A minibinder for a GNAT family acetyltransferase

A protein surface that mixes hydrocarbon, charge and exposed backbone poses a problem of matching: a partner must cover the nonpolar groups while compensating the polar ones for the water they lose. The site considered here, on a GNAT family acetyltransferase from Eubacteriales, is such a surface, assembled from strands, loops and helices.

The target sequence, which may be one domain of the protein: MPKTTGVRLVINPAEKEAVIKEVLSALPEKAERGQSIDDIAAQCRLMPVWADMDGDIVRGFAALKETSPCAAELYAMGVKKEYQRHKIGKALFTAVLNYARRQQYEYLQVKSVRNGTDPEYDSANVFYQSLGFRELEVLPLWGDELPCQVFIRNVNY

The starting binder, of 88 residues: MRFRFDSEEEEDREEKKYIKQVLRFLMEALEEGDDEEFEEILQQFIEYLEDKGAFPPEFEEEFETLSLLVRNEDMREKFEELIRRLRR

The two are predicted to dock like this:
Amino acid sequence: MPKTTGVRLVINPAEKEAVIKEVLSALPEKAERGQSIDDIAAQCRLMPVWADMDGDIVRGFAALKETSPCAAELYAMGVKKEYQRHKIGKALFTAVLNYARRQQYEYLQVKSVRNGTDPEYDSANVFYQSLGFRELEVLPLWGDELPCQVFIRNVNY
Amino acid sequence: MRFRFDSEEEEDREEKKYIKQVLRFLMEALEEGDDEEFEEILQQFIEYLEDKGAFPPEFEEEFETLSLLVRNEDMREKFEELIRRLRR
């Protein structure tokens, strides 16, 4: 029952899927690098997920995946295009960061695409760097045509 | 990744993991003294249980313990009545 504006933790697995599908379907240029939107949404069912809501309108989401006792990955994130200049991404990340601190994670990571490959990922990379993430390593996880740029951040810096 | 089919065993395992995750979130919010977050999570959980119409019986003790920790008296009564109704 969304009634307010802002970021909230989404608990219900079906609602997590609905939020993720709605946002990612509005961003098709970022939806697929070997995974369908449905696969991404299904994988997030048991992850913490935050959604930015304006009444019944979903504006964006973030999902965090624990990768070890001391680290987590910003597994999936999206903000609908018409809302991308409203600091929603930063608000979602603030919620993620507060959670990560409570879990006592030491590191956060995000997997993106190396700069100079795709302008949409170049823009996302600028955003991640504005949040304090730094380039760590480029990995061959998605084949030669899609170089996976890992970014890393200390939870407490 | 396994082929996704409607499996009662998979649904039971997923439901139990979900309930454990919700209980952890509630305890964390309580530990931080964040009453607003606690009540928001509990409200979402109450709605889930109402839609589901049942819960795995091994969680009865945890729900009873949780109810004693709910500071909002109206929500505590609502949760207690719900658990009593669904256990039947």

The structures and the effects on binding described here all come from computation, and none has been measured.

At the start, the binder presents helices 1 and 2 to the target. Its Y18, V22, F25 and I41 cover a patch that includes target L9, I11, P13 and Y99, while its Q44 hydrogen-bonds to the target backbone at L9 and I11. Target R8, K16, E66 and R102 supply the site's charges. Each round tests a substitution against the parent sequence, meaning the best design so far.

Round 1. Q21M, in binder helix 1, leaves predicted affinity about the same. The glutamine hydrogen-bonds to target K16 and the backbone of L46, whereas methionine rests against target P48. Elsewhere, binder K17 gains a salt bridge to target E66, and binder E28 meets target R102. The gains may offset the lost hydrogen bonds. The parent sequence keeps Q21.

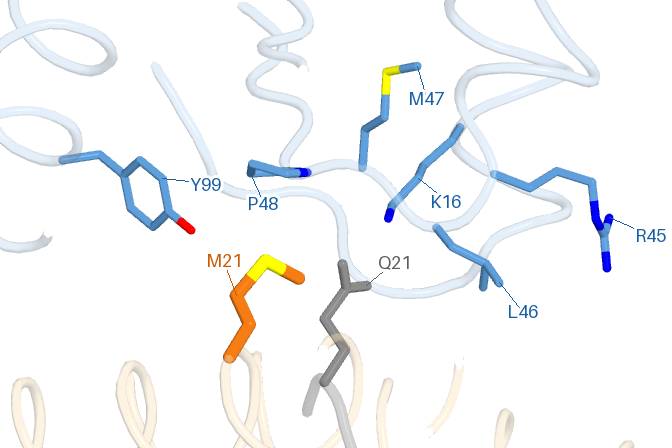
Q21M beside target K16, L46 and P48, with the old side chain in gray, the new one in orange and target residues in blue. The close-ups each come from a single predicted structure, whose polar contacts are dashed; only those that persist from model to model count as bonds in the text.

Round 2. E47Q, in helix 2, is predicted to be tolerated, with no clear benefit. Neither the acid nor the amide makes a lasting contact with the target, which may explain why removing the charge matters little. It is not carried forward.

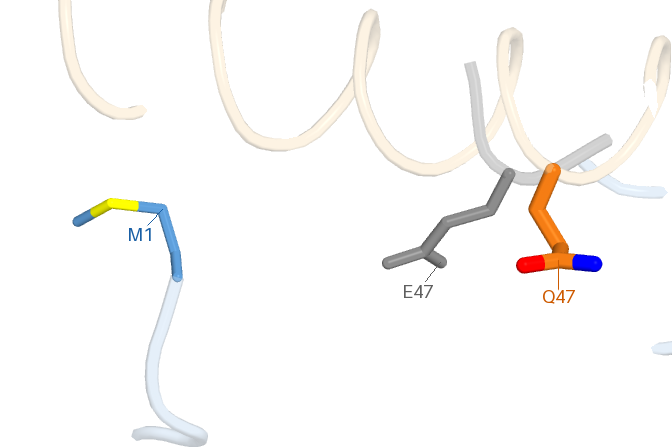
E47Q, shown with target M1.

Round 3. With E39G, also in helix 2, predicted affinity is higher. Position 39 has no stable target contact before or after. Elsewhere, hydrogen bonds appear from binder Y18 to target K16 and from binder D51 to target N12, while binder E40 loses its salt bridge to target R8. Glycine usually destabilizes a helix, so the benefit may be indirect, perhaps a small change in how the binder sits. E39G enters the parent sequence.

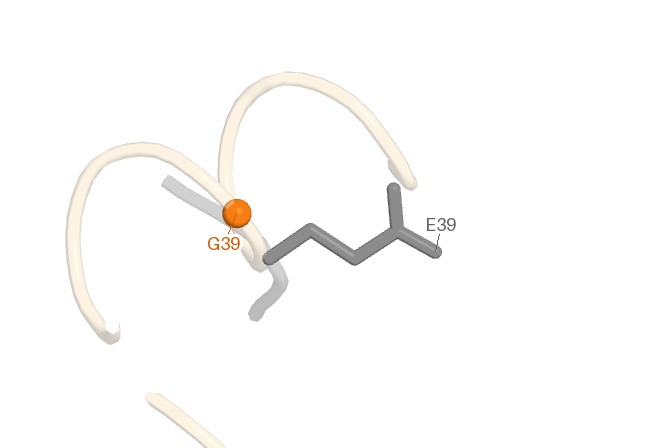
E39G, with no target residue near enough to be drawn.

Round 4. F25E, in helix 1, is predicted to be severely damaging. The phenyl ring lies against target L9, I11, P48 and Y99, and with glutamate the binder can no longer be placed reliably on the target. A likely reason is that a carboxylate covers this nonpolar patch poorly and is costly to strip of water. F25 stays.

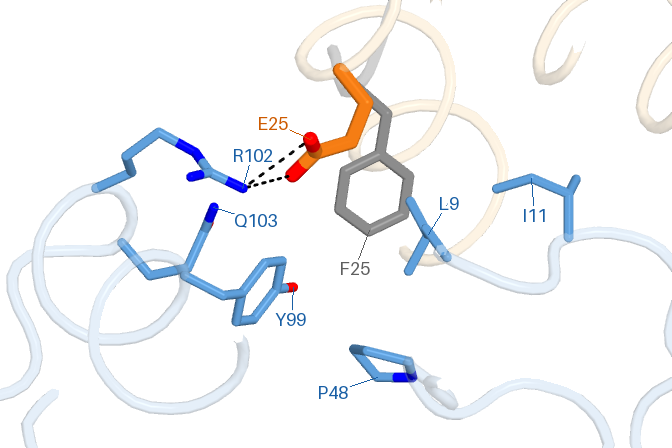
F25E among target L9, I11, P48 and Y99.

Round 5. Predicted affinity is lower for I83L, in helix 4. Neither isomer engages the target, yet the hydrogen bonds from binder Y18 and D51 to target K16 and N12 disappear. Altered packing within the binder is possible, but the contacts at position 83 offer no explanation. The parent sequence is unchanged.

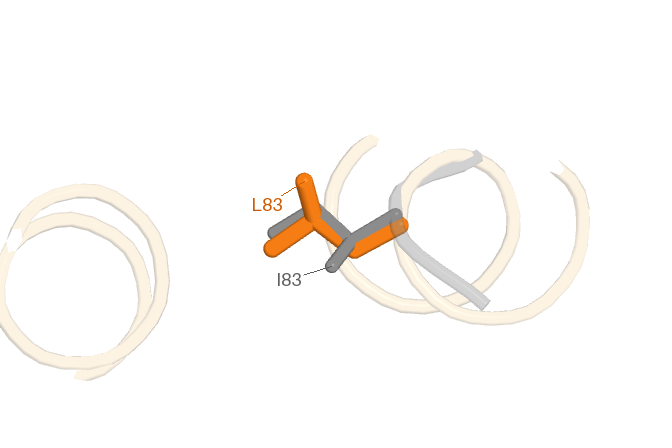
I83L, with no target residue close enough to show.

Round 6. Q44E, in helix 2, gives a far lower predicted affinity. In the parent sequence, Q44 hydrogen-bonds to target R8 and to the backbone of L9 and I11, and also lies against I11. The variant yields no dependable model of the complex. Glutamate has nearly the same shape, so the cause is probably its charge and its inability to donate a hydrogen bond to a backbone carbonyl. Q44 is retained.

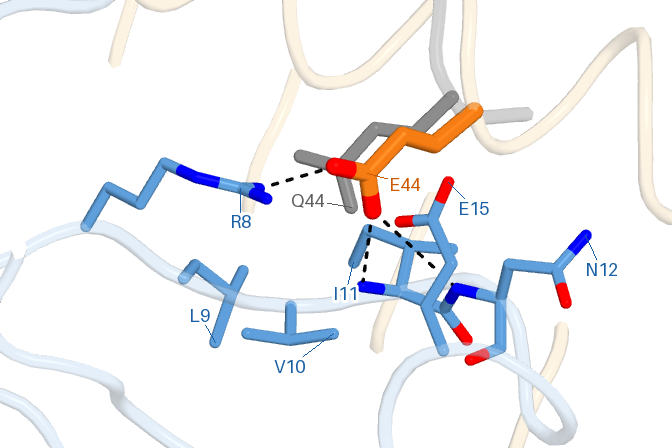
Q44E alongside target R8, L9, I11 and N12.

Round 7. D51P, in helix 2, is predicted to be damaging. Aspartate hydrogen-bonds to target N12, while proline finds no steady partner. Binder F25 also loses touch with target P48, although binder E28 gains contact with target R102. Proline lacks a backbone NH and may distort the helix as well as removing the polar contact. The substitution is dropped.

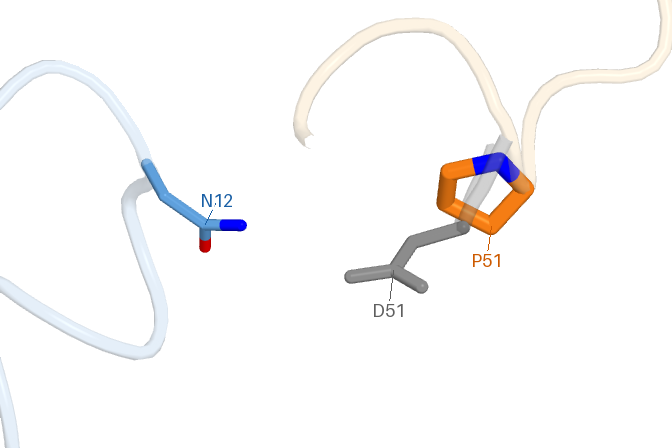
D51P next to target N12.

Round 8. D34H, in a binder loop, lowers predicted affinity. Neither residue holds a contact with the target, but binder Y18 and D51 again lose their hydrogen bonds to target K16 and N12. The aspartate may help shape the loop, though the contacts do not establish a cause. D34 remains.

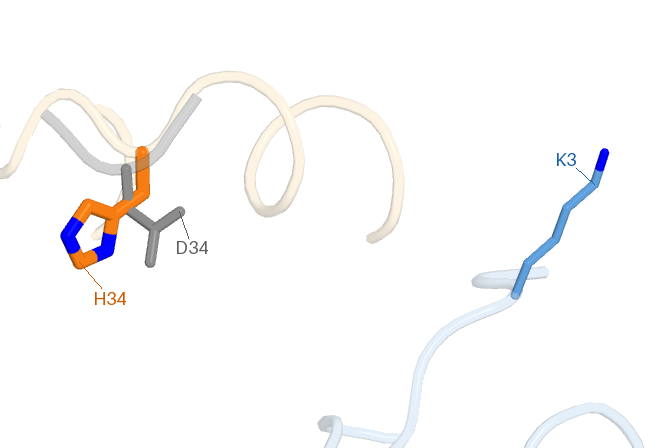
D34H, shown with target K3.

Round 9. For Q44W, predicted affinity is much lower. No trustworthy bound arrangement emerges once the glutamine that bonds to the target backbone is replaced. An indole can donate a hydrogen bond, but it lacks the amide's accepting oxygen and is probably too bulky to approach target L9 and I11 in the same way. The parent sequence stands.

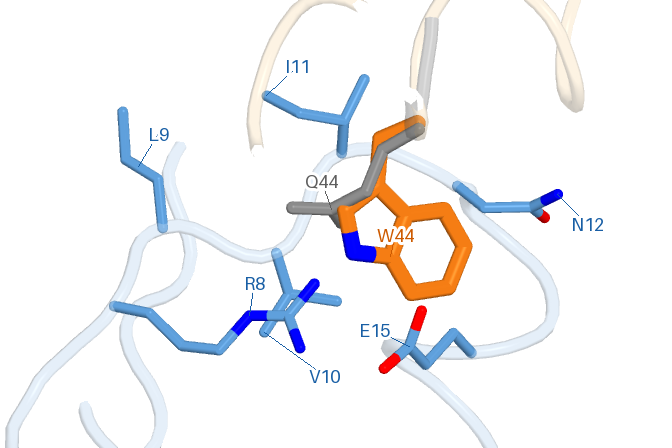
Q44W laid onto the pose of the parent sequence, near target R8, L9, I11 and N12.

Round 10. I41Y, in helix 2, is predicted to be damaging. Isoleucine contacts target I11, and tyrosine reaches both L9 and I11. Binder E40 regains its salt bridge to target R8, but binder F25 parts from target P48 and binder D51 from target N12. The larger ring may win its extra contact by displacing neighboring parts of the interface. I41 is kept.

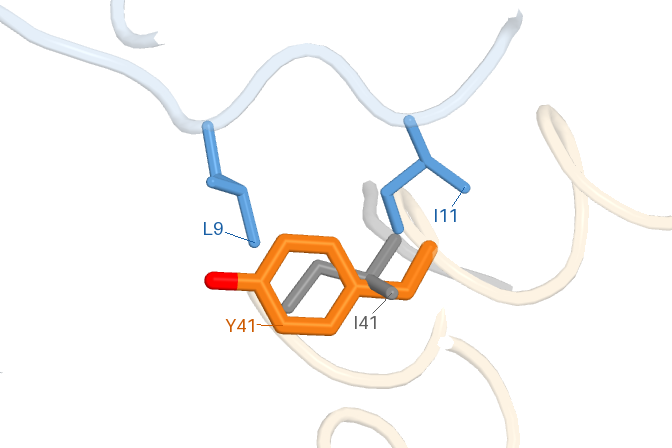
I41Y beside target L9 and I11.

Round 11. Predicted affinity is lower with K17R, in helix 1. Lysine forms a salt bridge with target E66, whereas arginine lies against target L46 instead. The hydrogen bonds from binder Y18 and D51 to target K16 and N12 are also lost. Conserving the charge apparently does not conserve the geometry of the ion pair, and K17 stays.

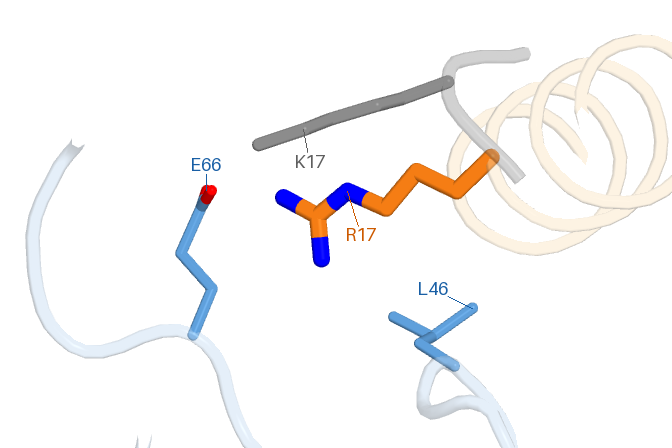
K17R with target L46 and E66.

Round 12. E40R, in helix 2, is predicted to be strongly advantageous. Glutamate only grazes target K3 and R8. Arginine lies along R8, despite their like charges, and hydrogen-bonds to the backbone of target L9. Binder Q44 gives up its own bond to that residue and gains one to the backbone of target N12. Binder E28 also settles against target R102, while binder Y18 loses its bond to target K16 and binder F25 its contact with target P48. Arginines can stack together, and the more extensive recognition of the backbone plausibly outweighs the repulsion. E40R joins E39G in the parent sequence.

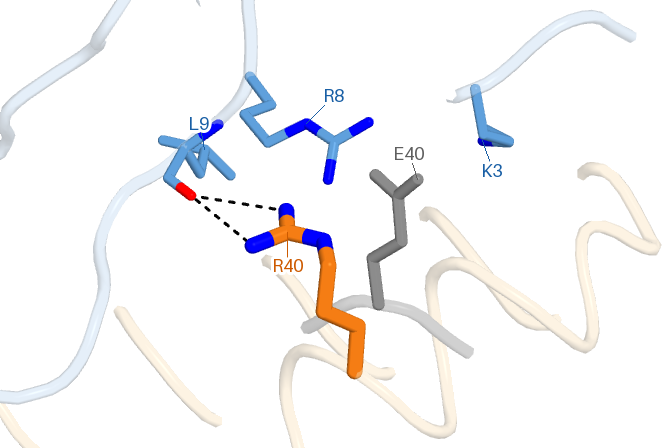
E40R near target K3, R8 and L9.

Round 13. E28H, in helix 1, makes predicted affinity far lower. Glutamate both lies against target R102 and forms a salt bridge with it. Histidine, which is mostly neutral, keeps only the packing, and binder F25 loses contact with target I11. This suggests that the ion pair matters, perhaps partly by holding helix 1 in place. E28 is retained.

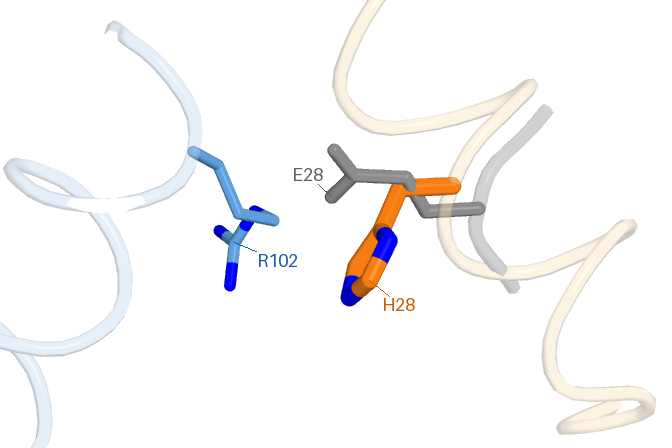
E28H beside target R102.

Round 14. F25E, now tested in the parent sequence carrying R40, is predicted to be damaging. The ring covers target L9, I11 and Y99. Glutamate keeps only L9 of these and adds a salt bridge to target R102. This time a complex can be modelled, but the new ion pair apparently does not repay the lost nonpolar contact. F25 remains.

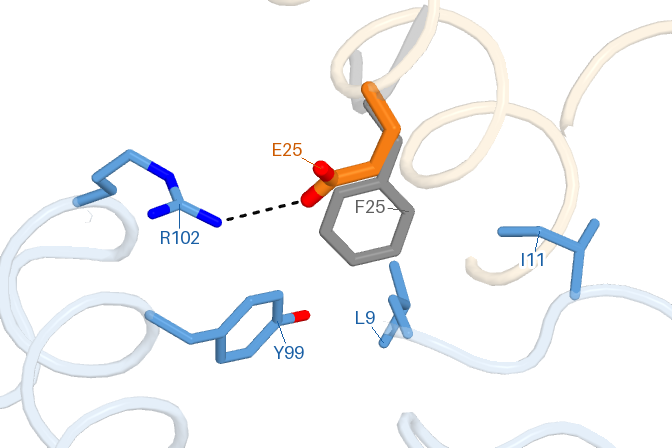
F25E with target L9, I11, Y99 and R102.

Round 15. With Q44D, predicted affinity is lower. Aspartate still touches target I11, but it loses glutamine's hydrogen bonds to I11 and N12 and brings a negative charge close to target E15. Taken with Q44E and Q44W, this points to a need for a slender, neutral side chain that can both donate and accept hydrogen bonds. The substitution is not adopted.

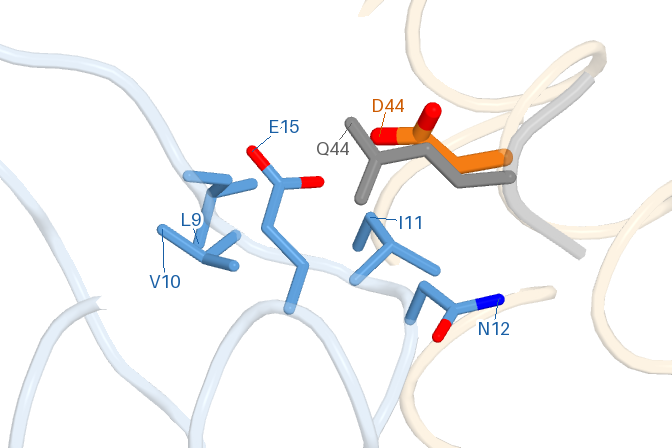
Q44D near target I11, N12 and E15.

Round 16. E14A, in helix 1, is predicted to be tolerated, with essentially no change. Glutamate and alanine each only brush target L46, so this side chain seems to contribute little. The parent sequence keeps E14.

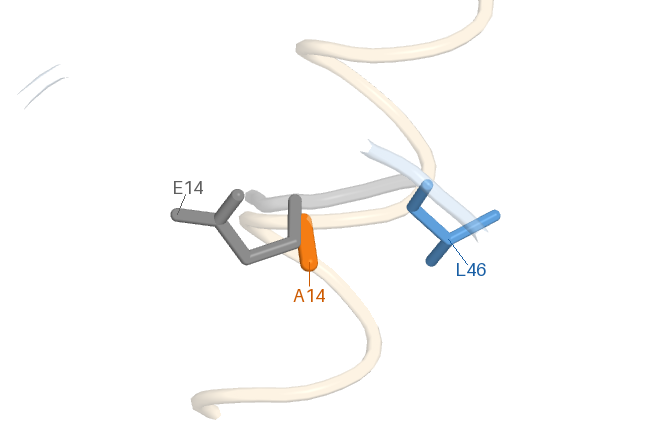
E14A next to target L46.

The best design overall carries E39G and E40R, and its predicted affinity is far higher than that of the starting binder. Its interface is modelled with confidence.

The final sequence: MRFRFDSEEEEDREEKKYIKQVLRFLMEALEEGDDEEFGRILQQFIEYLEDKGAFPPEFEEEFETLSLLVRNEDMREKFEELIRRLRR

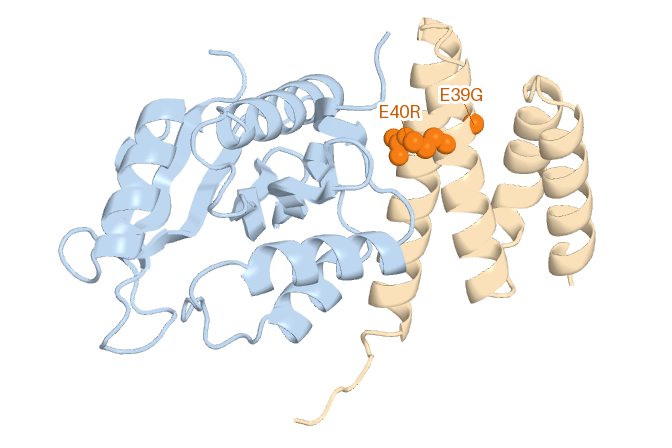
The final complex, with the target in pale blue, the binder in pale orange and the substitutions E39G and E40R as orange spheres.

The predictions favor a binder that covers the nonpolar patch around target L9 and I11 while hydrogen-bonding to the adjacent backbone. Binder F25 supplies an aromatic ring against target L9, I11 and Y99, and binder V22 and I41 place compact aliphatic groups on target I11. Binder Y18 and Y48 contact target P13, although these tyrosines, like V22, are untested by substitution. For the target backbone at L9, I11 and N12, the preferred partners are arginine at binder position 40 and glutamine at 44. Around this core, the models favor glutamate at 28 to pair with target R102, lysine at 17 to pair with target E66, and glycine over glutamate at 39. Binder positions 14, 21 and 47 tolerate the substitutions tried.

The same predictions argue against an acid at binder position 25, an acid or bulky ring at 44, tyrosine at 41, proline at 51, and the loss of either flanking salt bridge. Positions without target contacts, such as 34 and 83, are not necessarily free to vary. Charge alone is also an unreliable guide here: beside target R8, an arginine that reaches the backbone is predicted to bind much better than a glutamate.